# Reading a nanobody interface, substitution by substitution

The target is a PhzF family phenazine biosynthesis protein from *Bacillus wiedmannii*.

Target sequence: MKYLVIAVNSLSALMSVKRDAQLLQELCENLGVREVQIFTFDTYGEDFDFYTRNLCPREGMEDPACGMGNAAVGAYLAKNYYSKQKCIHLLAEQGMIVKMPCLIELFISKKEKDIELYIGGTGKKVVEGKFFI

Starting nanobody binder, numbered sequentially: QVQLVESGGGSVQAGGSLRLSCAASGVTFGILLMGWFRQAPGKQREFVAAIPMFGGTTYYADSVKGRFTITRDNAKNTMYLQMDSLKPEDTAVYYCNALVLTEGFDLVKYWGQGTQVTVSS

Structure prediction before any mutation:
């Protein structure tokens, strides 16, 4: 279960990307990844850590709240931006482009050989898994 | 238009090292992802490595993991492929590839002309 995680340097650029489903499908097949998740630290809300879009290659519509894509970004950030922290809490925004804005909470625990993630907002588990970047 | 220029190819003995570079020019907005593909004579082009230019996950083909390292210099729109412990089976033309976000916000892929890498036993 691999996602291609790509940073974009501004919210306006991230929101403006036009999906090309065929190109994205070919890209994912070439790299052996499931989907493409783009993200930026330039969020709509000041209390959020990042904003994401899932550029789903298989369909003509974008998923407004992709738990697995957010988990992939969280794992990447935990490894590369929070390398000294064992437990990390992040807030992500998603869904503004499909007019279904979502708040996603990520709780990340670093273990000796992997990263455990919990995604949800009320202590209720939505996604739990181990990710490799 | 966007142009990708590879350099650093050449001939080495097995066990040797080479460093490939790919410089992009003509980019008006941004490069999201750059990568290396290779094609040996009589074979299909195969993926080698990819790196997001502003950050994100790096990817390697299983055949090169632990031997090749992809890096970037985002300020120069350039990526590098450090190839260590080279084997005769690494002999191929290596192509640079870039996924570009245009000013019109379309995703477009570009390819370089390729650089030859030859590894003799």
């Amino acid at each position: 279960m691999k996602y291609l995680v790509i940073a974009v340097n501004s919210l306006s650029a991230l929101m403006s990307v036009k999906r090309d489903a065929q190109l994205l499908q070919e890209l994912c097949e070439n790299l052996g990844v499931r989907e493409v998740q783009i993200f930026t630290f330039d969020t709509y809300g000041e209390d959020f850590d990042f904003y994401t879009r899932n550029l789903c290659p298989r369909e003509g519509m974008e998923d407004p709240a992709c738990g697995m894509g957010n988990a992939a970004v969280g794992a990447y950030l935990a490894k590369n931006y929070y390398s000294k922290q064992k437990c990390i809490h992040l807030l992500a925004e998603q869904g503004m482009i499909v007019k279904m804005p979502c708040l996603i909470e990520l709780f990340i625990s670093k273990k000796e050989k992997d990263i455990e993630l919990y995604i949800g907002g009320t202590g209720k588990k939505v996604v739990e898994g181990k990710f490799f970047i | 238009q966007v142009q990708l220029v590879e350099s650093g190819g050449g001939s080495v003995q097995a066990g040797g090292s080479l460093r490939l570079s790919c410089a992009a020019s003509g980019v008006t907005f941004g490069i999201l992802l750059m990568g290396w593909f290779r094609q040996a004579p009589g074979k299909q082009r195969e993926f080698v490595a990819a790196i997001p230019m502003f950050g994100g996950t790096t990817y390697y083909a299983d055949s090169v993991k632990g031997r090749f390292t992809i890096t970037r210099d985002n300020a120069k729109n350039t990526m590098y492929l450090q190839m260590d412990s080279l084997k005769p089976e690494d002999t191929a033309v290596y192509y640079c590839n870039a996924l570009v976000l245009t000013e019109g916000f379309d995703l477009v892929k570009y390819w370089g002309q390729g650089t030859q890498v030859t590894v003799s036993s």

Every structure and binding outcome here is a computational prediction, and none comes from an assay.

## CDR2 and CDR3 together

Up, down or flat: where does predicted binding go with A50S, Y59D and F105I? Far down. In the starting binder, CDR2's Ala50 grazes target Leu31, and Tyr59 lies against target Lys2, Leu4 and Val33. CDR3's Phe105 rests on target Ser16 and bonds backbone to backbone with target Lys18. Losing both rings may be costly, but the candidate has no reliable pose to check.

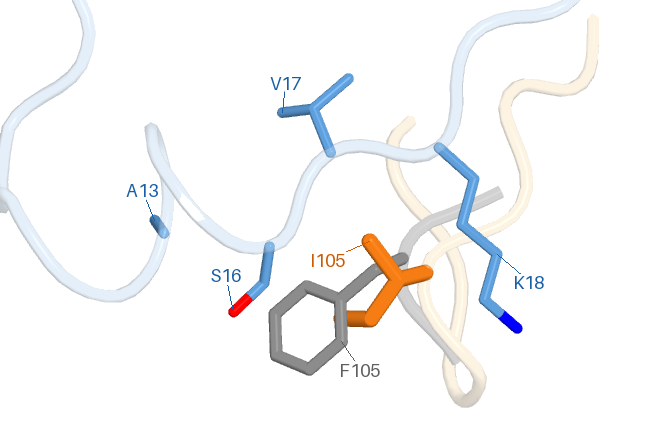
F105I overlaid on the earlier pose, with the old side chain gray, the new one orange, and target Ala13, Ser16, Val17 and Lys18 blue. Dashes in these pictures mark polar contacts in a single prediction; some don't hold up in repeat predictions, and the text doesn't count them.

Do G55D, T57I and K109Q make the modelled association less stable? No, it becomes more stable, and all three carry forward. Binder Asp55 keeps glycine's backbone bond to target Ala7 and adds hydrogen bonds to target Tyr76 and Tyr81, whose hydroxyls suit a carboxylate. Binder Ile57 gives up threonine's side-chain bond to target Val5 but still packs there and on Tyr76. CDR3's Gln109, like the lysine, only brushes the target. The credit cannot be divided.

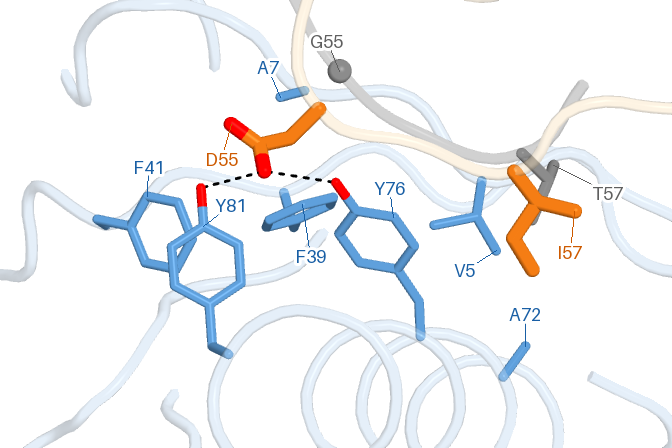
G55D and T57I near target Val5, Ala7, Tyr76 and Tyr81.

Would you expect D55S with F105W to make a better or a worse binder? A far worse one, in prediction, with no dependable pose. Serine may be too short to reach the target tyrosines as binder Asp55 does, and tryptophan may crowd target Ala13 and Ser16. Either could be responsible.

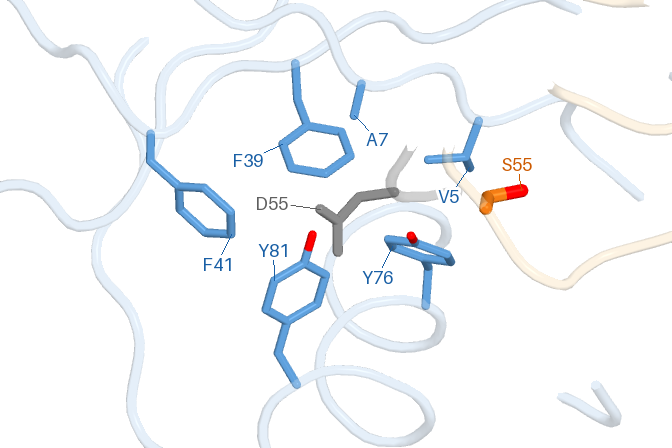
D55S near target Ala7, Tyr76 and Tyr81.

Does P52K send computed binding up, down or nowhere? Up, and it joins the best design so far. In CDR2, Pro52 packs on target Ile6, whereas lysine hydrogen-bonds to the backbone of target Val5 and Ile133, plausibly helped by its long reach. Binder Tyr59 now meets target Gly129 and Ile133, and binder Ile57 meets target Asn80, although backbone bonds from binder Asp55 and Gly56 disappear.

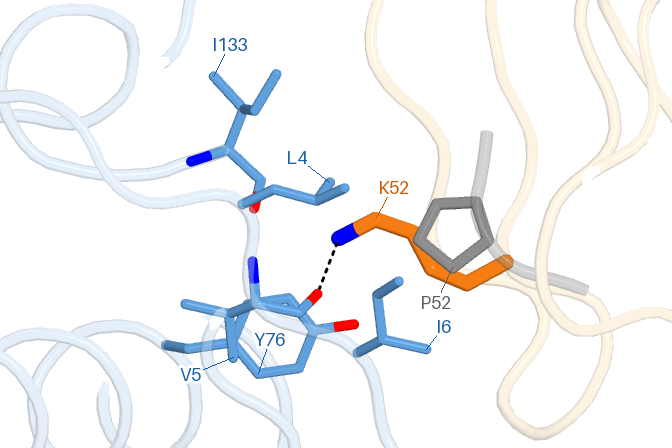
P52K among target Val5, Ile6 and Ile133.

Is the predicted complex less stable with Y59M and F105N? No, stability is about the same, and neither is kept. Binder Met59 trades tyrosine's contacts with target Glu128, Gly129 and Ile133 for target Leu4. Binder Asn105 retains the backbone bond to target Lys18 and adds a hydrogen bond to target Ser16. Neither ring seems indispensable, though a gain could be masking a loss.

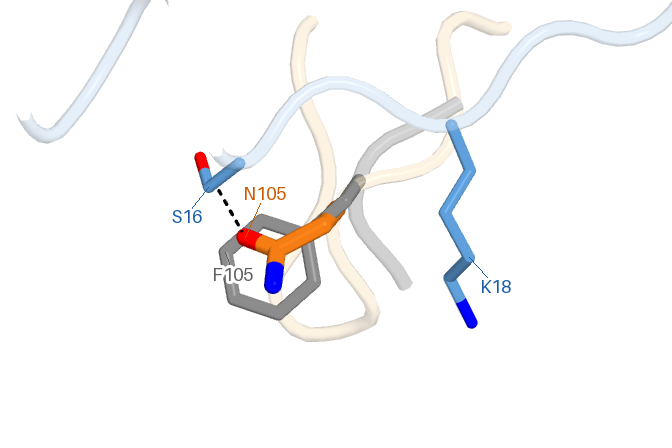
F105N beside target Ser16 and Lys18.

What of I57V with G104N: a better or a worse binder in the model? Neither; it stays comparable, and the pair is set aside. Binder Val57 covers target Tyr76 and Asn80 as isoleucine does. CDR3's position 104 bonds to target Lys18 through its backbone, which asparagine can supply as well as glycine.

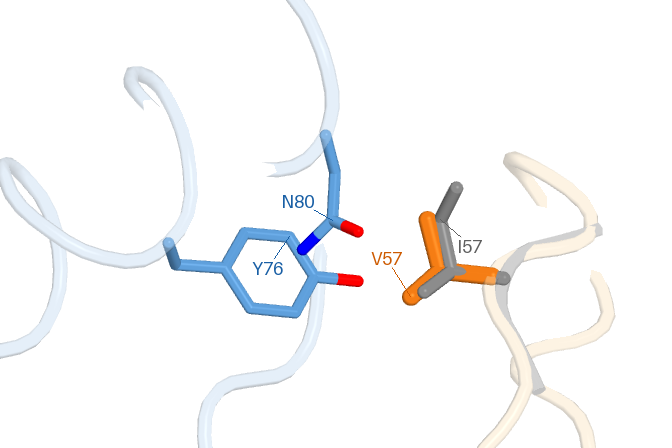
I57V against target Tyr76 and Asn80.

## CDR3 and the loops around it

Which way does predicted binding move with D106W and L107V? Steeply down. Binder Asp106 touches target Leu23 and sits near the like-charged target Asp20, while binder Leu107 packs on target Val17. Removing the repulsion sounds attractive, but tryptophan adds bulk and valine shortens a hydrophobic contact. With no trustworthy pose, the cause stays open.

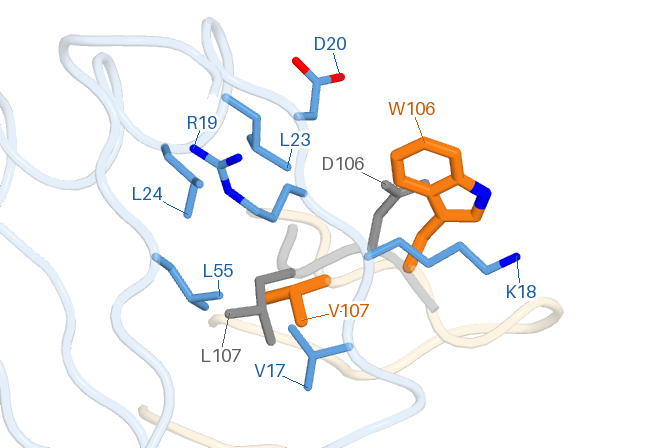
D106W and L107V near target Val17, Asp20 and Leu23.

Does D106E alone loosen the computed association? No, it holds about level, so the binder keeps Asp106. Glutamate packs on target Lys18 instead of Leu23 but remains close to target Asp20, apparently exchanging one contact for another without relieving the repulsion.

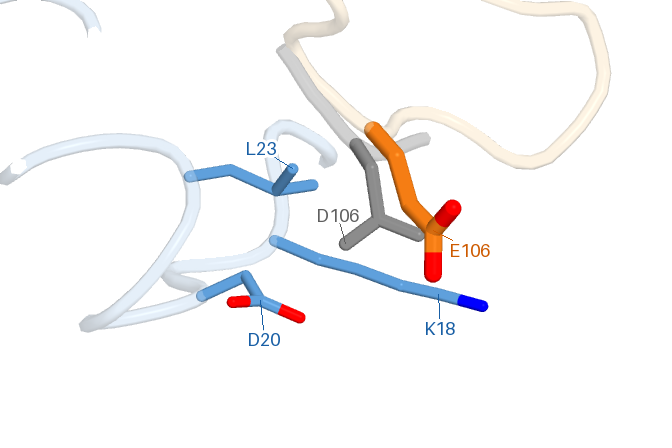
D106E among target Lys18, Asp20 and Leu23.

Can you judge whether F54L, I57T and F105I give a better or a worse binder? The prediction is far worse, and no convincing pose emerges. The binder loses the Phe54 ring that covers target Ala7 and Asn9, the Ile57 surface facing target Tyr76 and Asn80, and the Phe105 ring on target Ser16. Threonine at 57 works in the starting pose, which perhaps shifts suspicion to the other two.

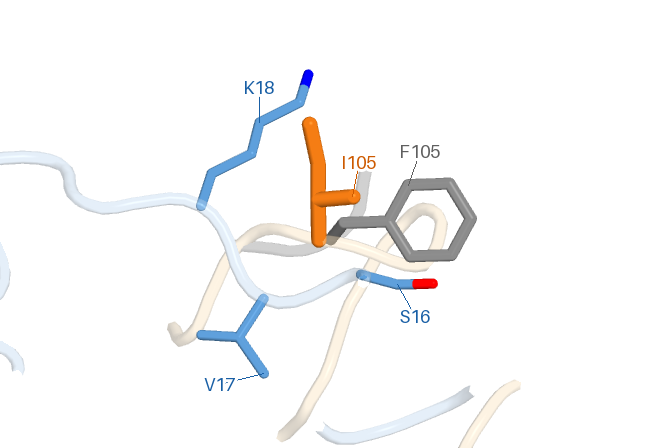
F105I overlaid on the earlier pose, by target Ser16, Val17 and Lys18.

Up, down or flat for modelled binding with L33Y, F105L and Q109I? Sharply down, again without a credible pose. CDR1's Leu33 packs on target Leu4, where tyrosine may not fit. Isoleucine cannot make binder Gln109's hydrogen bond to target Asn30, and leucine replaces the flat ring at binder position 105. Any of these could matter.

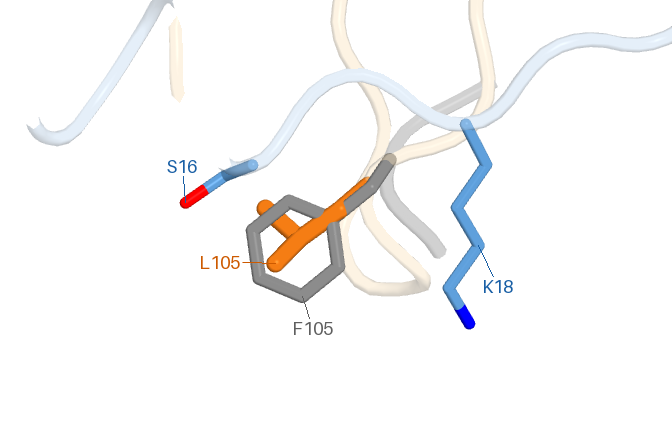
F105L beside target Ser16 and Lys18.

Do G30S and F105Y destabilize the predicted complex? No, it grows more stable, and both enter the best design so far. Binder Tyr105 preserves the backbone bond to target Lys18 and packs on target Ala13 and Ser16, while binder Leu107 picks up target Leu23. CDR1's position 30 has no steady contact before or after. Tyrosine is the tempting explanation, but serine could act indirectly through loop shape.

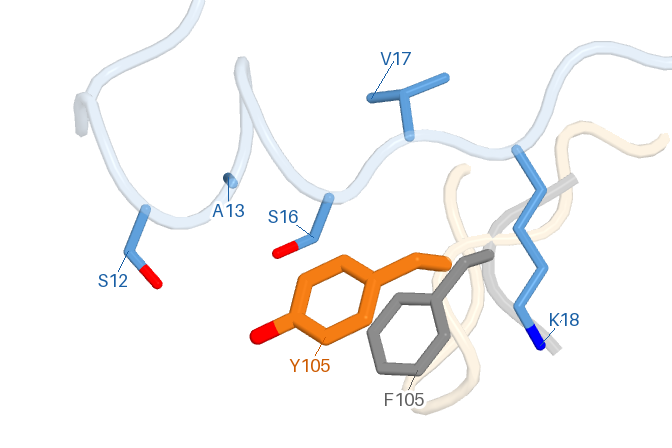
F105Y alongside target Ala13, Ser16 and Lys18.

## The contacts near target Ala7 and Val17

Better or worse: what is the expected verdict on F54W with Q109L? Much worse. Binder Trp54 lies on target Ile6 rather than phenylalanine's Ala7 and Asn9. Binder Lys52 loses its bond to target Ile133, and binder Asp55 lets go of target Tyr81. Since binder Leu109 touches target Leu27 just as glutamine does, the likelier cause is the larger ring displacing CDR2.

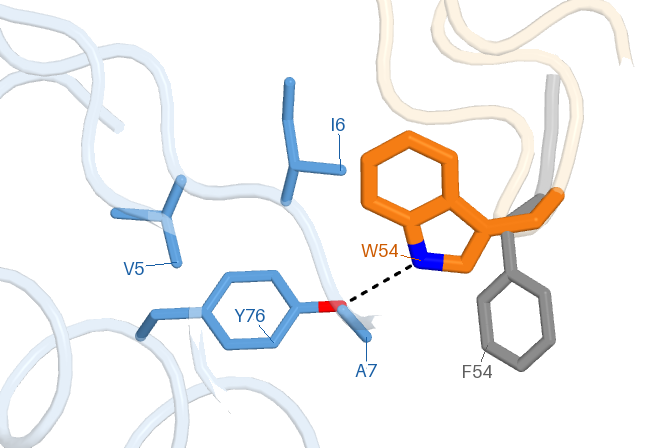
F54W near target Ile6 and Ala7, with the old binder overlaid on the new pose.

Does computed binding rise, fall or hold with L33Q, F54T and L107F? It falls a long way, leaving no reliable pose. Binder Leu33 only skims target Leu4 and Leu31 by now, but threonine removes the ring over target Ala7 and Asn9, and phenylalanine enlarges the side chain facing target Val17 and Leu23. Their effects cannot be separated here.

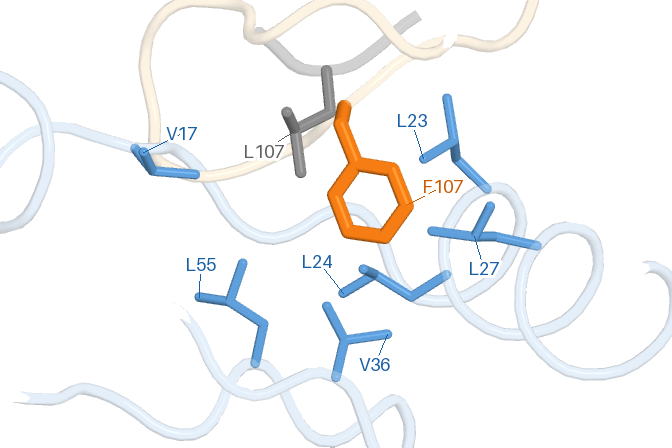
L107F overlaid on the earlier pose, near target Val17, Leu23 and Leu24.

Does L107F by itself make the modelled association less stable? Yes, it does. Binder Phe107 keeps target Val17 and reaches target Leu24 and Leu55, but leaves Leu23. Both side chains are hydrophobic, so leucine's advantage is probably one of shape.

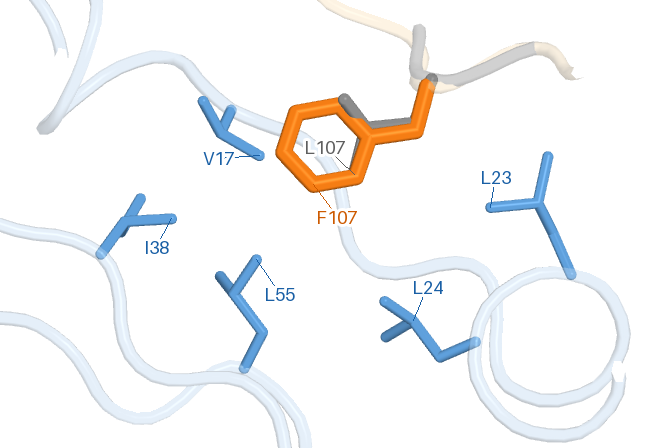
L107F among target Val17, Leu23, Leu24 and Leu55.

Would you call the D55M candidate a better or a worse binder? A worse one, by prediction. Binder Met55 packs on target Ala7, Phe41 and Tyr81 but forfeits aspartate's hydrogen bonds to target Tyr76 and Tyr81. The extra nonpolar contact apparently does not repay that loss.

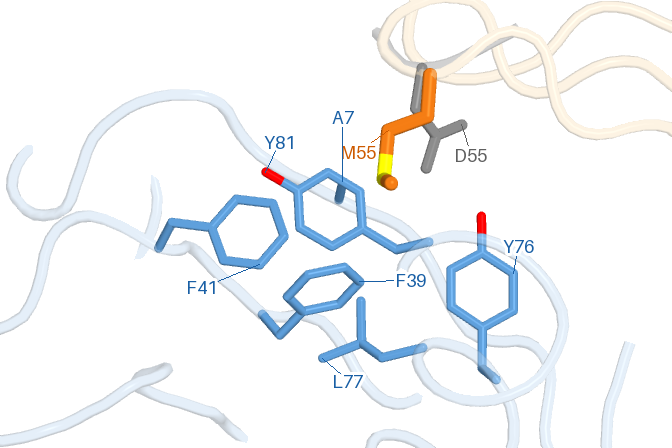
D55M near target Ala7, Phe41, Tyr76 and Tyr81.

And D55F with L107F: is predicted binding up, down or flat? Far down, with no dependable pose. This drop exceeds that of L107F alone, suggesting that binder Phe55 adds harm, perhaps by putting a bulky ring where aspartate bonds to the target tyrosines.

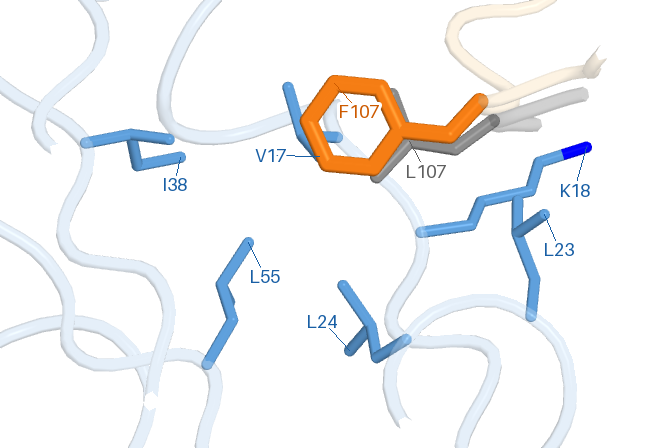
L107F near target Val17, Leu23, Leu24 and Leu55.

## What this target asks of a binder

The best design overall carries G30S, P52K, G55D, T57I, F105Y and K109Q. It is predicted to bind far better than the starting nanobody, with a confidently modelled interface.

Its sequence: QVQLVESGGGSVQAGGSLRLSCAASGVTFSILLMGWFRQAPGKQREFVAAIKMFDGITYYADSVKGRFTITRDNAKNTMYLQMDSLKPEDTAVYYCNALVLTEGYDLVQYWGQGTQVTVSS

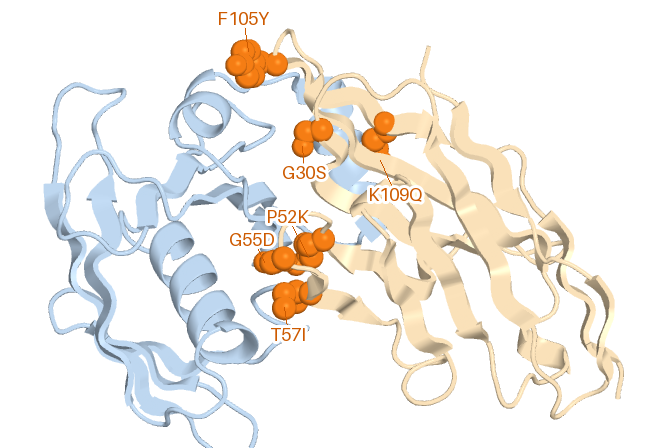
The final complex, with the target pale blue, the binder pale orange and side chains that differ from the start as orange spheres.

In the binder's CDR2, the predictions favor Lys52 reaching the backbone of target Val5 and Ile133, and Asp55 accepting hydrogen bonds from target Tyr76 and Tyr81. They favor keeping Phe54 over target Ala7 and Asn9, with isoleucine or valine at 57 against target Tyr76 and Asn80. Binder Tyr59 covers the target's C-terminal stretch, though methionine is tolerated in one combination.

In CDR3, they favor backbone bonds from 104 and 105 to target Lys18, with tyrosine at 105 on target Ala13 and Ser16. Binder Leu99, Leu101 and Leu107 cover the hydrophobic patch of target Val17, Leu23 and Leu27. The framework contributes too, with Phe37, Arg45 and Phe47 gathered around target Asn30 and Leu31.

The predictions argue most directly against methionine at binder position 55 and phenylalanine at 107. Replacing Phe54, or putting isoleucine, leucine or tryptophan at 105, also looks risky, though these appear only alongside other substitutions. On this surface, fit and well-placed hydrogen bonds seem to count for more than added hydrophobic bulk.